# Mutating a minibinder against a nucleoid-associated protein

The surface covered by the binder ran along a helical face of the target and onto the neighbouring strands and loops, with aliphatic and aromatic side chains in the middle and polar and charged ones around them. The target was a nucleoid-associated protein from a Halanaerobiaceae bacterium, and the binder was a 77-residue minibinder.

Target sequence: MDMNNMLEQVNFIREKLAALGEELKTVSIEGTDSNNILTAVVSGNGIVRNYFFNPDQIGSINKENLIQAIVEATNDALKKARKYEIDRKKEIAGNVNIPDMPGLF

Starting binder: MAKDIEEMTPAEQFNLLRLVYTSFFGGPPPSPEMEEILDALYELHEKLAKRNGNPNAPKSKEEFEKLLKEEEKELKQ

Predicted starting complex, target first:
Amino acid sequence: MDMNNMLEQVNFIREKLAALGEELKTVSIEGTDSNNILTAVVSGNGIVRNYFFNPDQIGSINKENLIQAIVEATNDALKKARKYEIDRKKEIAGNVNIPDMPGLF
Amino acid sequence: MAKDIEEMTPAEQFNLLRLVYTSFFGGPPPSPEMEEILDALYELHEKLAKRNGNPNAPKSKEEFEKLLKEEEKELKQ
Repeated sequence: MDMNNMLEQVNFIREKLAALGEELKTVSIEGTDSNNILTAVVSGNGIVRNYFFNPDQIGSINKENLIQAIVEATNDALKKARKYEIDRKKEIAGNVNIPDMPGLF
Repeated sequence: MAKDIEEMTPAEQFNLLRLVYTSFFGGPPPSPEMEEILDALYELHEKLAKRNGNPNAPKSKEEFEKLLKEEEKELKQ
């Protein structure tokens, strides 16, 4: 394998990973609770942006189901954000033949 | 990488509780449900503070509500 070709592949991956880091800041990912009380919206890098109450459920809210809704909806959105990042990294790494080069991984 | 609510810092946990509070405030007019919402937010805050050992947590529901209503200047950057 040509050394120049290997260095170009390494630089391509680094650039794609940097671009992914910026993309994650702008992606919106939604999560919901099992009682459909709340929708959480997070960024791809896990920043909580917004919540939306389901107007059909406001009259049924109590302390217990709201606590459950906050935890469930938020963690659902955050889990989806982790999966999104993992899947995107696999797409980037799976498209390039990566040699044993220290510092890439 | 994104981390679950329980693994967030105390500041991040408080900020998301503030977001829940303000998202309801933009909905229907104030009602008895607002007290239930405040009770829920305070109880969740207490559970998270206990888990994390946060020494600077509000010591009362009244103090907690005051902090929720404060203008959020630094966190919107």

All structures and binding outcomes here were computed, and none was measured.

In the starting model, the binder's N-terminal loop lay along target Asn75, Leu78 and Arg82. Its first helix covered target Val48, Tyr51 and Phe53, its second covered target Lys63, Leu66 and Ile67, and both reached target Ile70. Each variant was made by mutating the baseline, meaning the best binder so far, and was compared with it.

## E6H

Consider E6H, which left predicted binding about where it was. Glu6, in the binder's N-terminal loop, had hydrogen-bonded to target Asn75, whereas histidine found no lasting partner. That bond appeared dispensable, perhaps because binder Ile5 also held Asn75. The mutation was not kept.

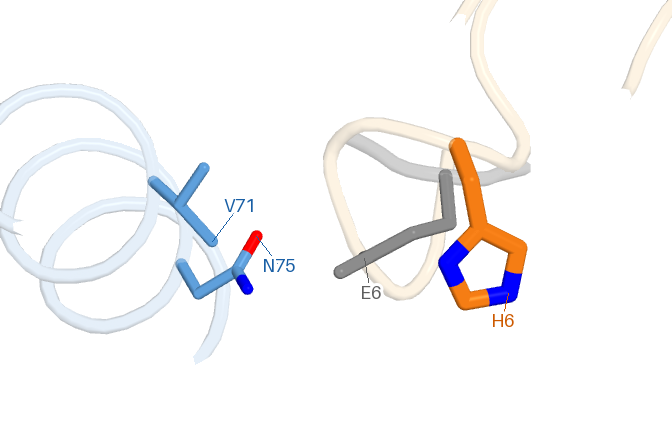
E6H beside target Val71 and Asn75, with the old side chain in gray, the new one in orange and target residues in blue. Dashes in these pictures mark polar contacts in a single prediction; the text counts only contacts that most of the models share.

## A40K

In the A40K variant, predicted recognition of the target was far poorer. Ala40, on the binder's second helix, had nestled against target Lys63 and Leu66, and with lysine there the binder could not be placed reliably. A long, positive side chain probably lacked room and may have repelled Lys63. Alanine stayed.

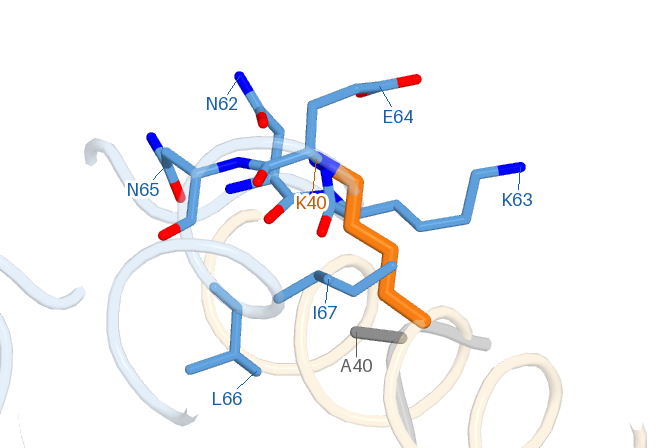
A40K laid onto the earlier pose, with target residues Asn62 through Ile67.

## A2D and E43Y

With A2D and E43Y together, modelled binding deteriorated sharply from the baseline. Binder Ala2 had made a backbone hydrogen bond to target Arg82, which aspartate only grazed. Binder Tyr43 still lay against target Lys63 and Ile67 but lacked the glutamate's salt bridge to Lys63, and binder Leu44 slipped off Ile67. Either mutation could have been responsible, and both were dropped.

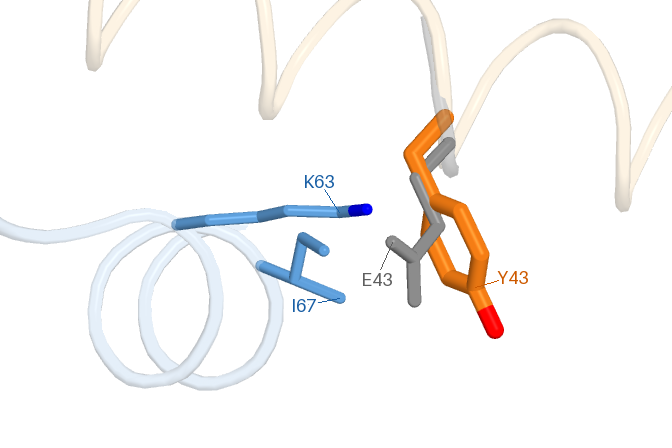
E43Y with target Lys63 and Ile67.

## L44V

The L44V variant was predicted to bind much worse. Leu44, on the binder's second helix, had reached a hydrophobic patch formed by target Ile67, Ile70 and Val71. The valine variant had no dependable docking arrangement, suggesting that a shorter, β-branched side chain could not fill the site. Leucine was retained.

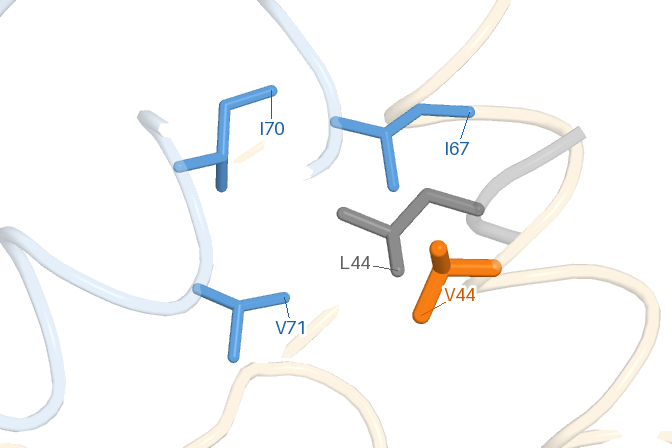
L44V superimposed on the earlier pose, with target Ile67, Ile70 and Val71.

## V20I and E36K

Binding was computed for V20I with E36K, and the pair hurt it badly. Binder Val20 had contacted target Tyr51, Phe53 and Ile70, while binder Glu36 had touched target Asn62 and hydrogen-bonded to the backbone of Lys63. The new complex was too uncertain to interpret. Lysine cannot accept such a bond, but the isoleucine might also have contributed. Neither was kept.

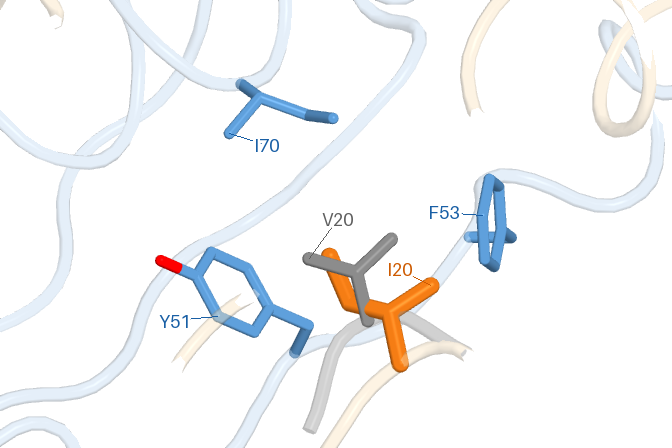
V20I laid onto the earlier pose, with target Tyr51, Phe53 and Ile70.

## V20L

V20L roughly matched the baseline in predicted binding. From the binder's first helix, leucine kept the valine's contacts with target Tyr51, Phe53 and Ile70 and extended to Leu38, while binder Ser23 lost touch with Tyr51. The site seemed to accept a slightly larger aliphatic group, with gain and loss perhaps cancelling. Valine stayed.

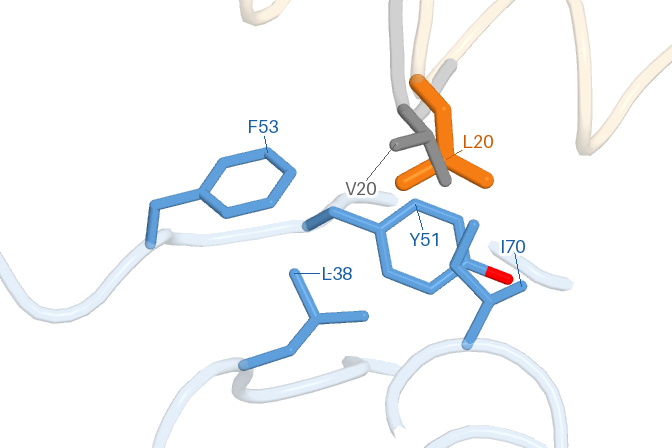
V20L among target Leu38, Tyr51, Phe53 and Ile70.

## P58V and E74K

Take P58V with E74K, which improved predicted binding. Binder position 58 lay in a loop and position 74 in the third helix, and neither engaged the target consistently before or after. The contacts did not explain the gain, although an effect on the binder's own fold or charge was conceivable. The pair went forward together as the new baseline.

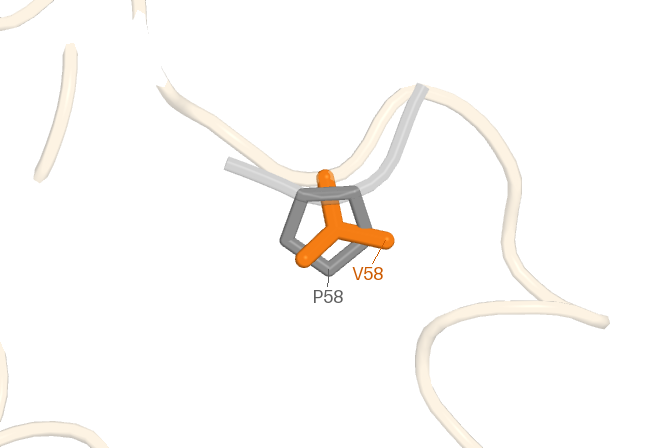
P58V, with no target residue near enough to be drawn.

## E33N

In the E33N variant, computed recognition of the target was better. Neither glutamate nor asparagine at this position, in the loop before the binder's second helix, held a stable contact, but neighbouring binder Pro32 now rested on target Ile58. The mutation may have let the loop settle against that hydrophobic side chain. E33N joined the baseline.

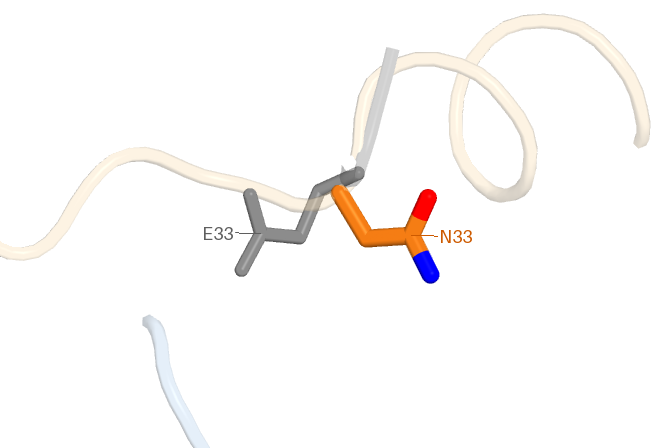
E33N, with no target residue within drawing range.

## F24L and I37F

With F24L and I37F, expected binding fell far below the baseline. Binder Phe24 had lain against target Phe53, Ile61 and Leu66, and binder Ile37 had also touched Leu66. No trustworthy pose emerged for the variant. Shrinking one side chain while enlarging the other plausibly spoiled a close fit, though their effects could not be separated. Both were discarded.

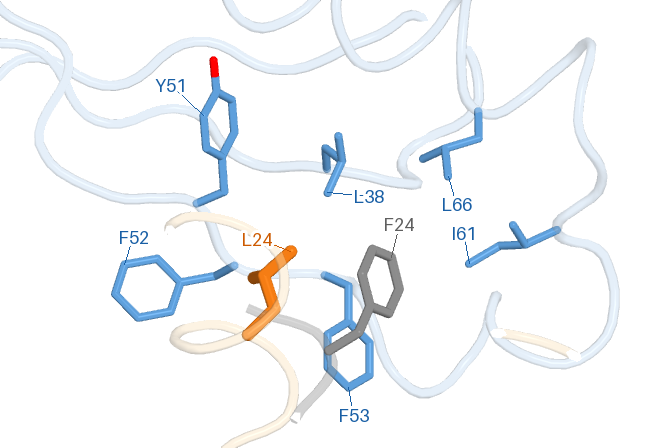
F24L laid onto the earlier pose, with target residues including Phe53, Ile61 and Leu66.

## V20N

As for V20N, it was predicted to bind the target far worse. In this baseline, binder Val20 sat against target Tyr51 and Ile70, and asparagine left the binder's placement uncertain. Since leucine had been tolerated, the likely problem was burying a polar amide against a nonpolar surface. Valine was retained.

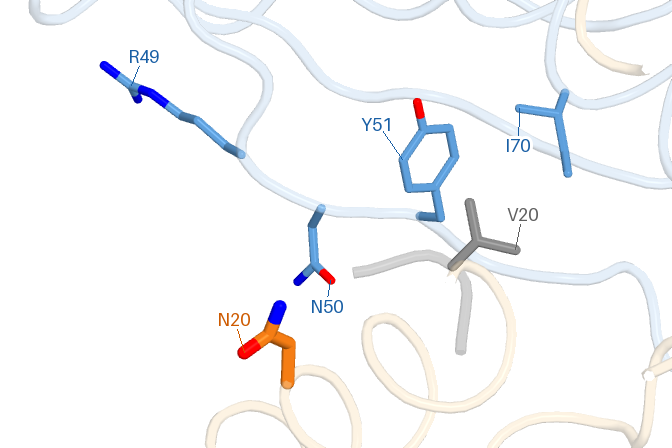
V20N superimposed on the earlier pose, with target Arg49, Asn50, Tyr51 and Ile70.

## D4K

Binding was modelled for D4K, which neither helped nor hurt appreciably. Binder Asp4 had touched target Asn75 and formed a salt bridge with Arg82, whereas lysine merely brushed target Asn75 and Leu78. Binder Ala2 also lost its hydrogen bond to Arg82, but binder Met1 picked up target Asn45, Gly46 and Ala81, possibly in compensation. The baseline was unchanged.

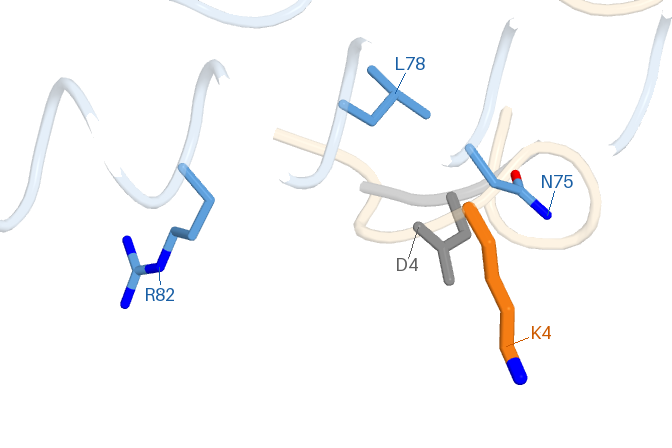
D4K with target Asn75, Leu78 and Arg82.

## N15F and L16V

N15F with L16V came out level with the baseline in predicted binding. On the binder's first helix, Phe15 skimmed target Val48 just as asparagine had, and Val16 kept the leucine's contact with Val48 while adding target Tyr51. Binder Met8 left target Leu78, and binder Phe24 left target Leu66. Packing seemed simply redistributed, and the pair was not adopted.

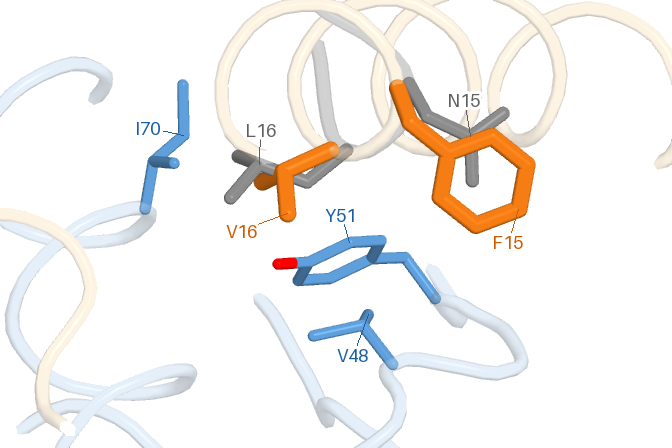
L16V and N15F with target Val48, Tyr51 and Ile70.

## E43N

Consider E43N, which greatly weakened predicted binding. Binder Glu43 had lain along target Lys63 and Ile67, forming a salt bridge with the lysine, and the variant could not be docked convincingly. Asparagine is shorter and neutral. Together with the earlier tyrosine-containing pair, this suggested that the negative charge mattered here. Glutamate stayed.

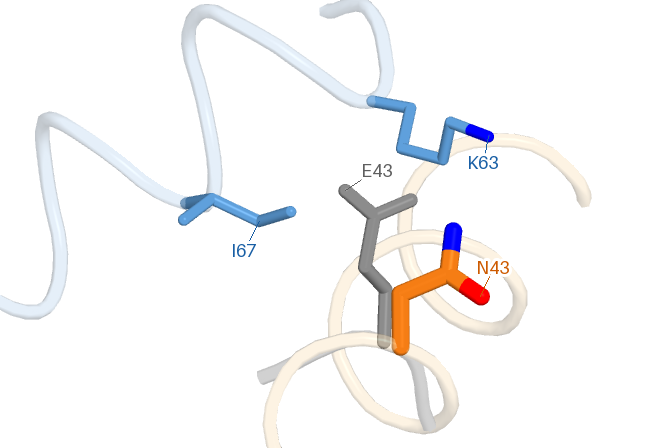
E43N laid onto the earlier pose, with target Lys63 and Ile67.

## A2D

With A2D alone, predicted recognition of the target was poorer. Binder Ala2 had touched target Leu78 and bonded through its backbone to Arg82. Aspartate formed a salt bridge with that arginine instead, but binder Asp4 lost its own, as though the carboxylates competed for it. A new contact between binder Leu16 and target Tyr51 apparently did not compensate, and A2D was dropped.

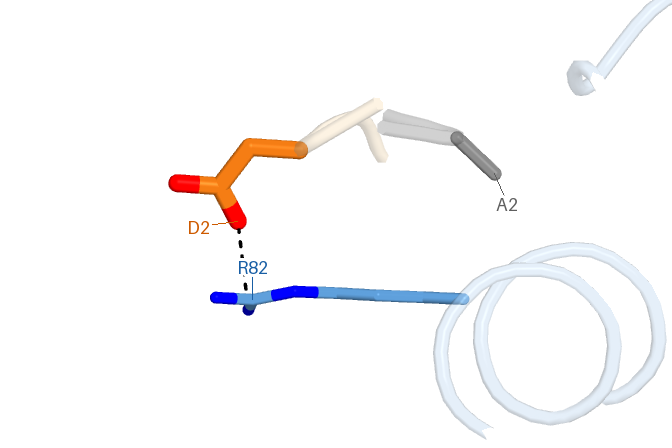
A2D and target Arg82, with the old binder laid onto the new pose.

## K3F and L44M

With K3F and L44M, computed binding declined from the baseline. Binder Phe3 leaned on target Arg82, which lysine had hardly reached, while binder Met44 kept target Ile67 and Ile70 but missed Val71. Binder Leu16 gained target Tyr51, and binder Asn33 hydrogen-bonded to the backbone of target Ile61.

However, binder Ala2 and Asp4 lost their polar links to Arg82, and binder Met8 came off target Leu78. Either the disturbed N-terminal loop or the poorer coverage at position 44 could have explained the decline. Neither mutation was kept.

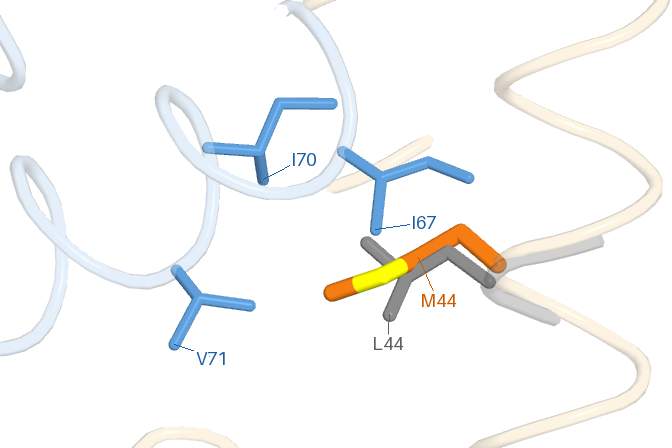
L44M with target Ile67, Ile70 and Val71.

## V20Y and S23I

The variant carrying V20Y and S23I was expected to bind far worse. Binder Val20 and Ser23 had both rested on target Tyr51, with the valine also touching target Ile70. Afterwards, no credible binding mode was found. Enlarging side chains a helical turn apart probably crowded this face, although either alone might have sufficed. The baseline stood.

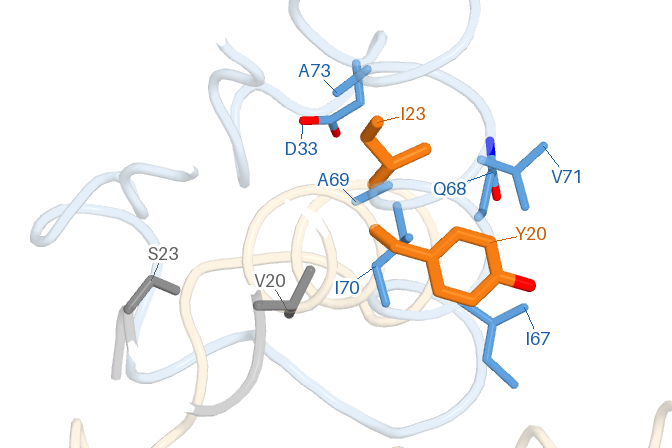
S23I and V20Y laid onto the earlier pose, with target residues including Asp33, Ile67, Ile70 and Val71.

## K3R and L44N

Binding was estimated for K3R with L44N, and the predicted loss was large. Binder Lys3 had only grazed target Leu78 and Arg82, whereas binder Leu44 had covered target Ile67, Ile70 and Val71. The variant's pose was unreliable. A polar asparagine on that patch was the likelier culprit, given the L44V result, but it was not tested alone. Both were set aside.

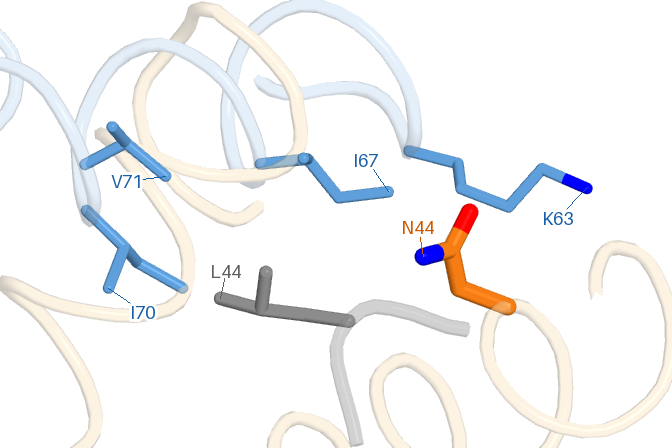
L44N superimposed on the earlier pose, with target Lys63, Ile67, Ile70 and Val71.

## L16A

L16A was about equal to the baseline in modelled binding. Alanine kept the leucine's contact with target Val48 and also touched Tyr51, so, as with valine, a large side chain seemed unnecessary here. Binder Ala2 and Asp4 lost their polar links to target Arg82, while binder Met1 gained target Asn45, Gly46 and Ala81. The mutation was not carried forward.

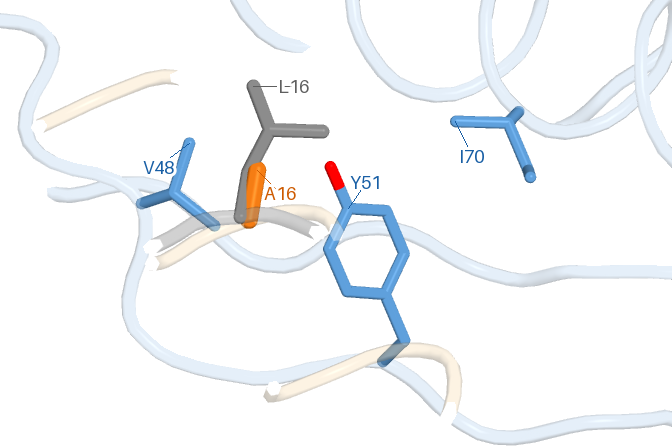
L16A with target Val48, Tyr51 and Ile70.

## The final design: E33N, P58V and E74K

The best design carried E33N, P58V and E74K. It was predicted to bind far better than the starting binder, with a confidently modelled interface.

Final binder: MAKDIEEMTPAEQFNLLRLVYTSFFGGPPPSPNMEEILDALYELHEKLAKRNGNPNAVKSKEEFEKLLKEEEKKLKQ

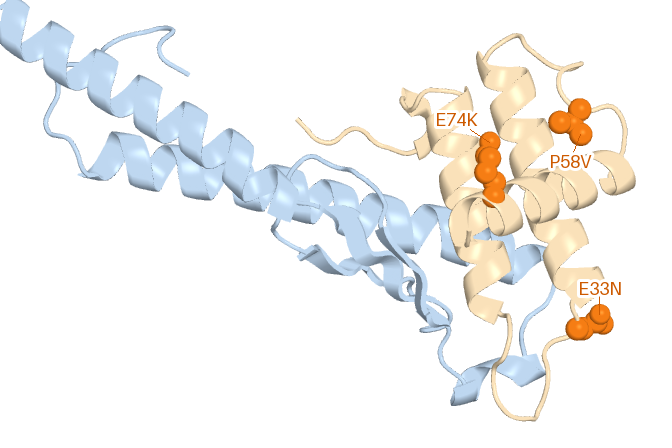
The whole final complex, with the target in pale blue, the binder in pale orange and side chains that differ from the start as orange spheres.

## What this target wants from a binder

The predictions favored a closely fitted hydrophobic centre. That meant a modest aliphatic residue, valine or leucine, at binder position 20 against target Tyr51 and Ile70, a small alanine at 40 against target Lys63 and Leu66, and leucine at 44 across target Ile67, Ile70 and Val71. Beside this centre, they favored binder Glu43 paired with target Lys63. Binder Ser23, Phe24, Glu36 and Ile37 also seemed worth preserving, though each was changed only alongside another residue.

The models argued against a polar residue at binder position 20, a long positive one at 40, a neutral one at 43, a shorter one at 44, and an acid at 2 competing for target Arg82. Binder positions 4, 6, 15 and 16 tolerated the substitutions tried. All the predicted gains came from positions without steady target contact, so the favored approach was to preserve the central packing and explore the loops and scaffold around it.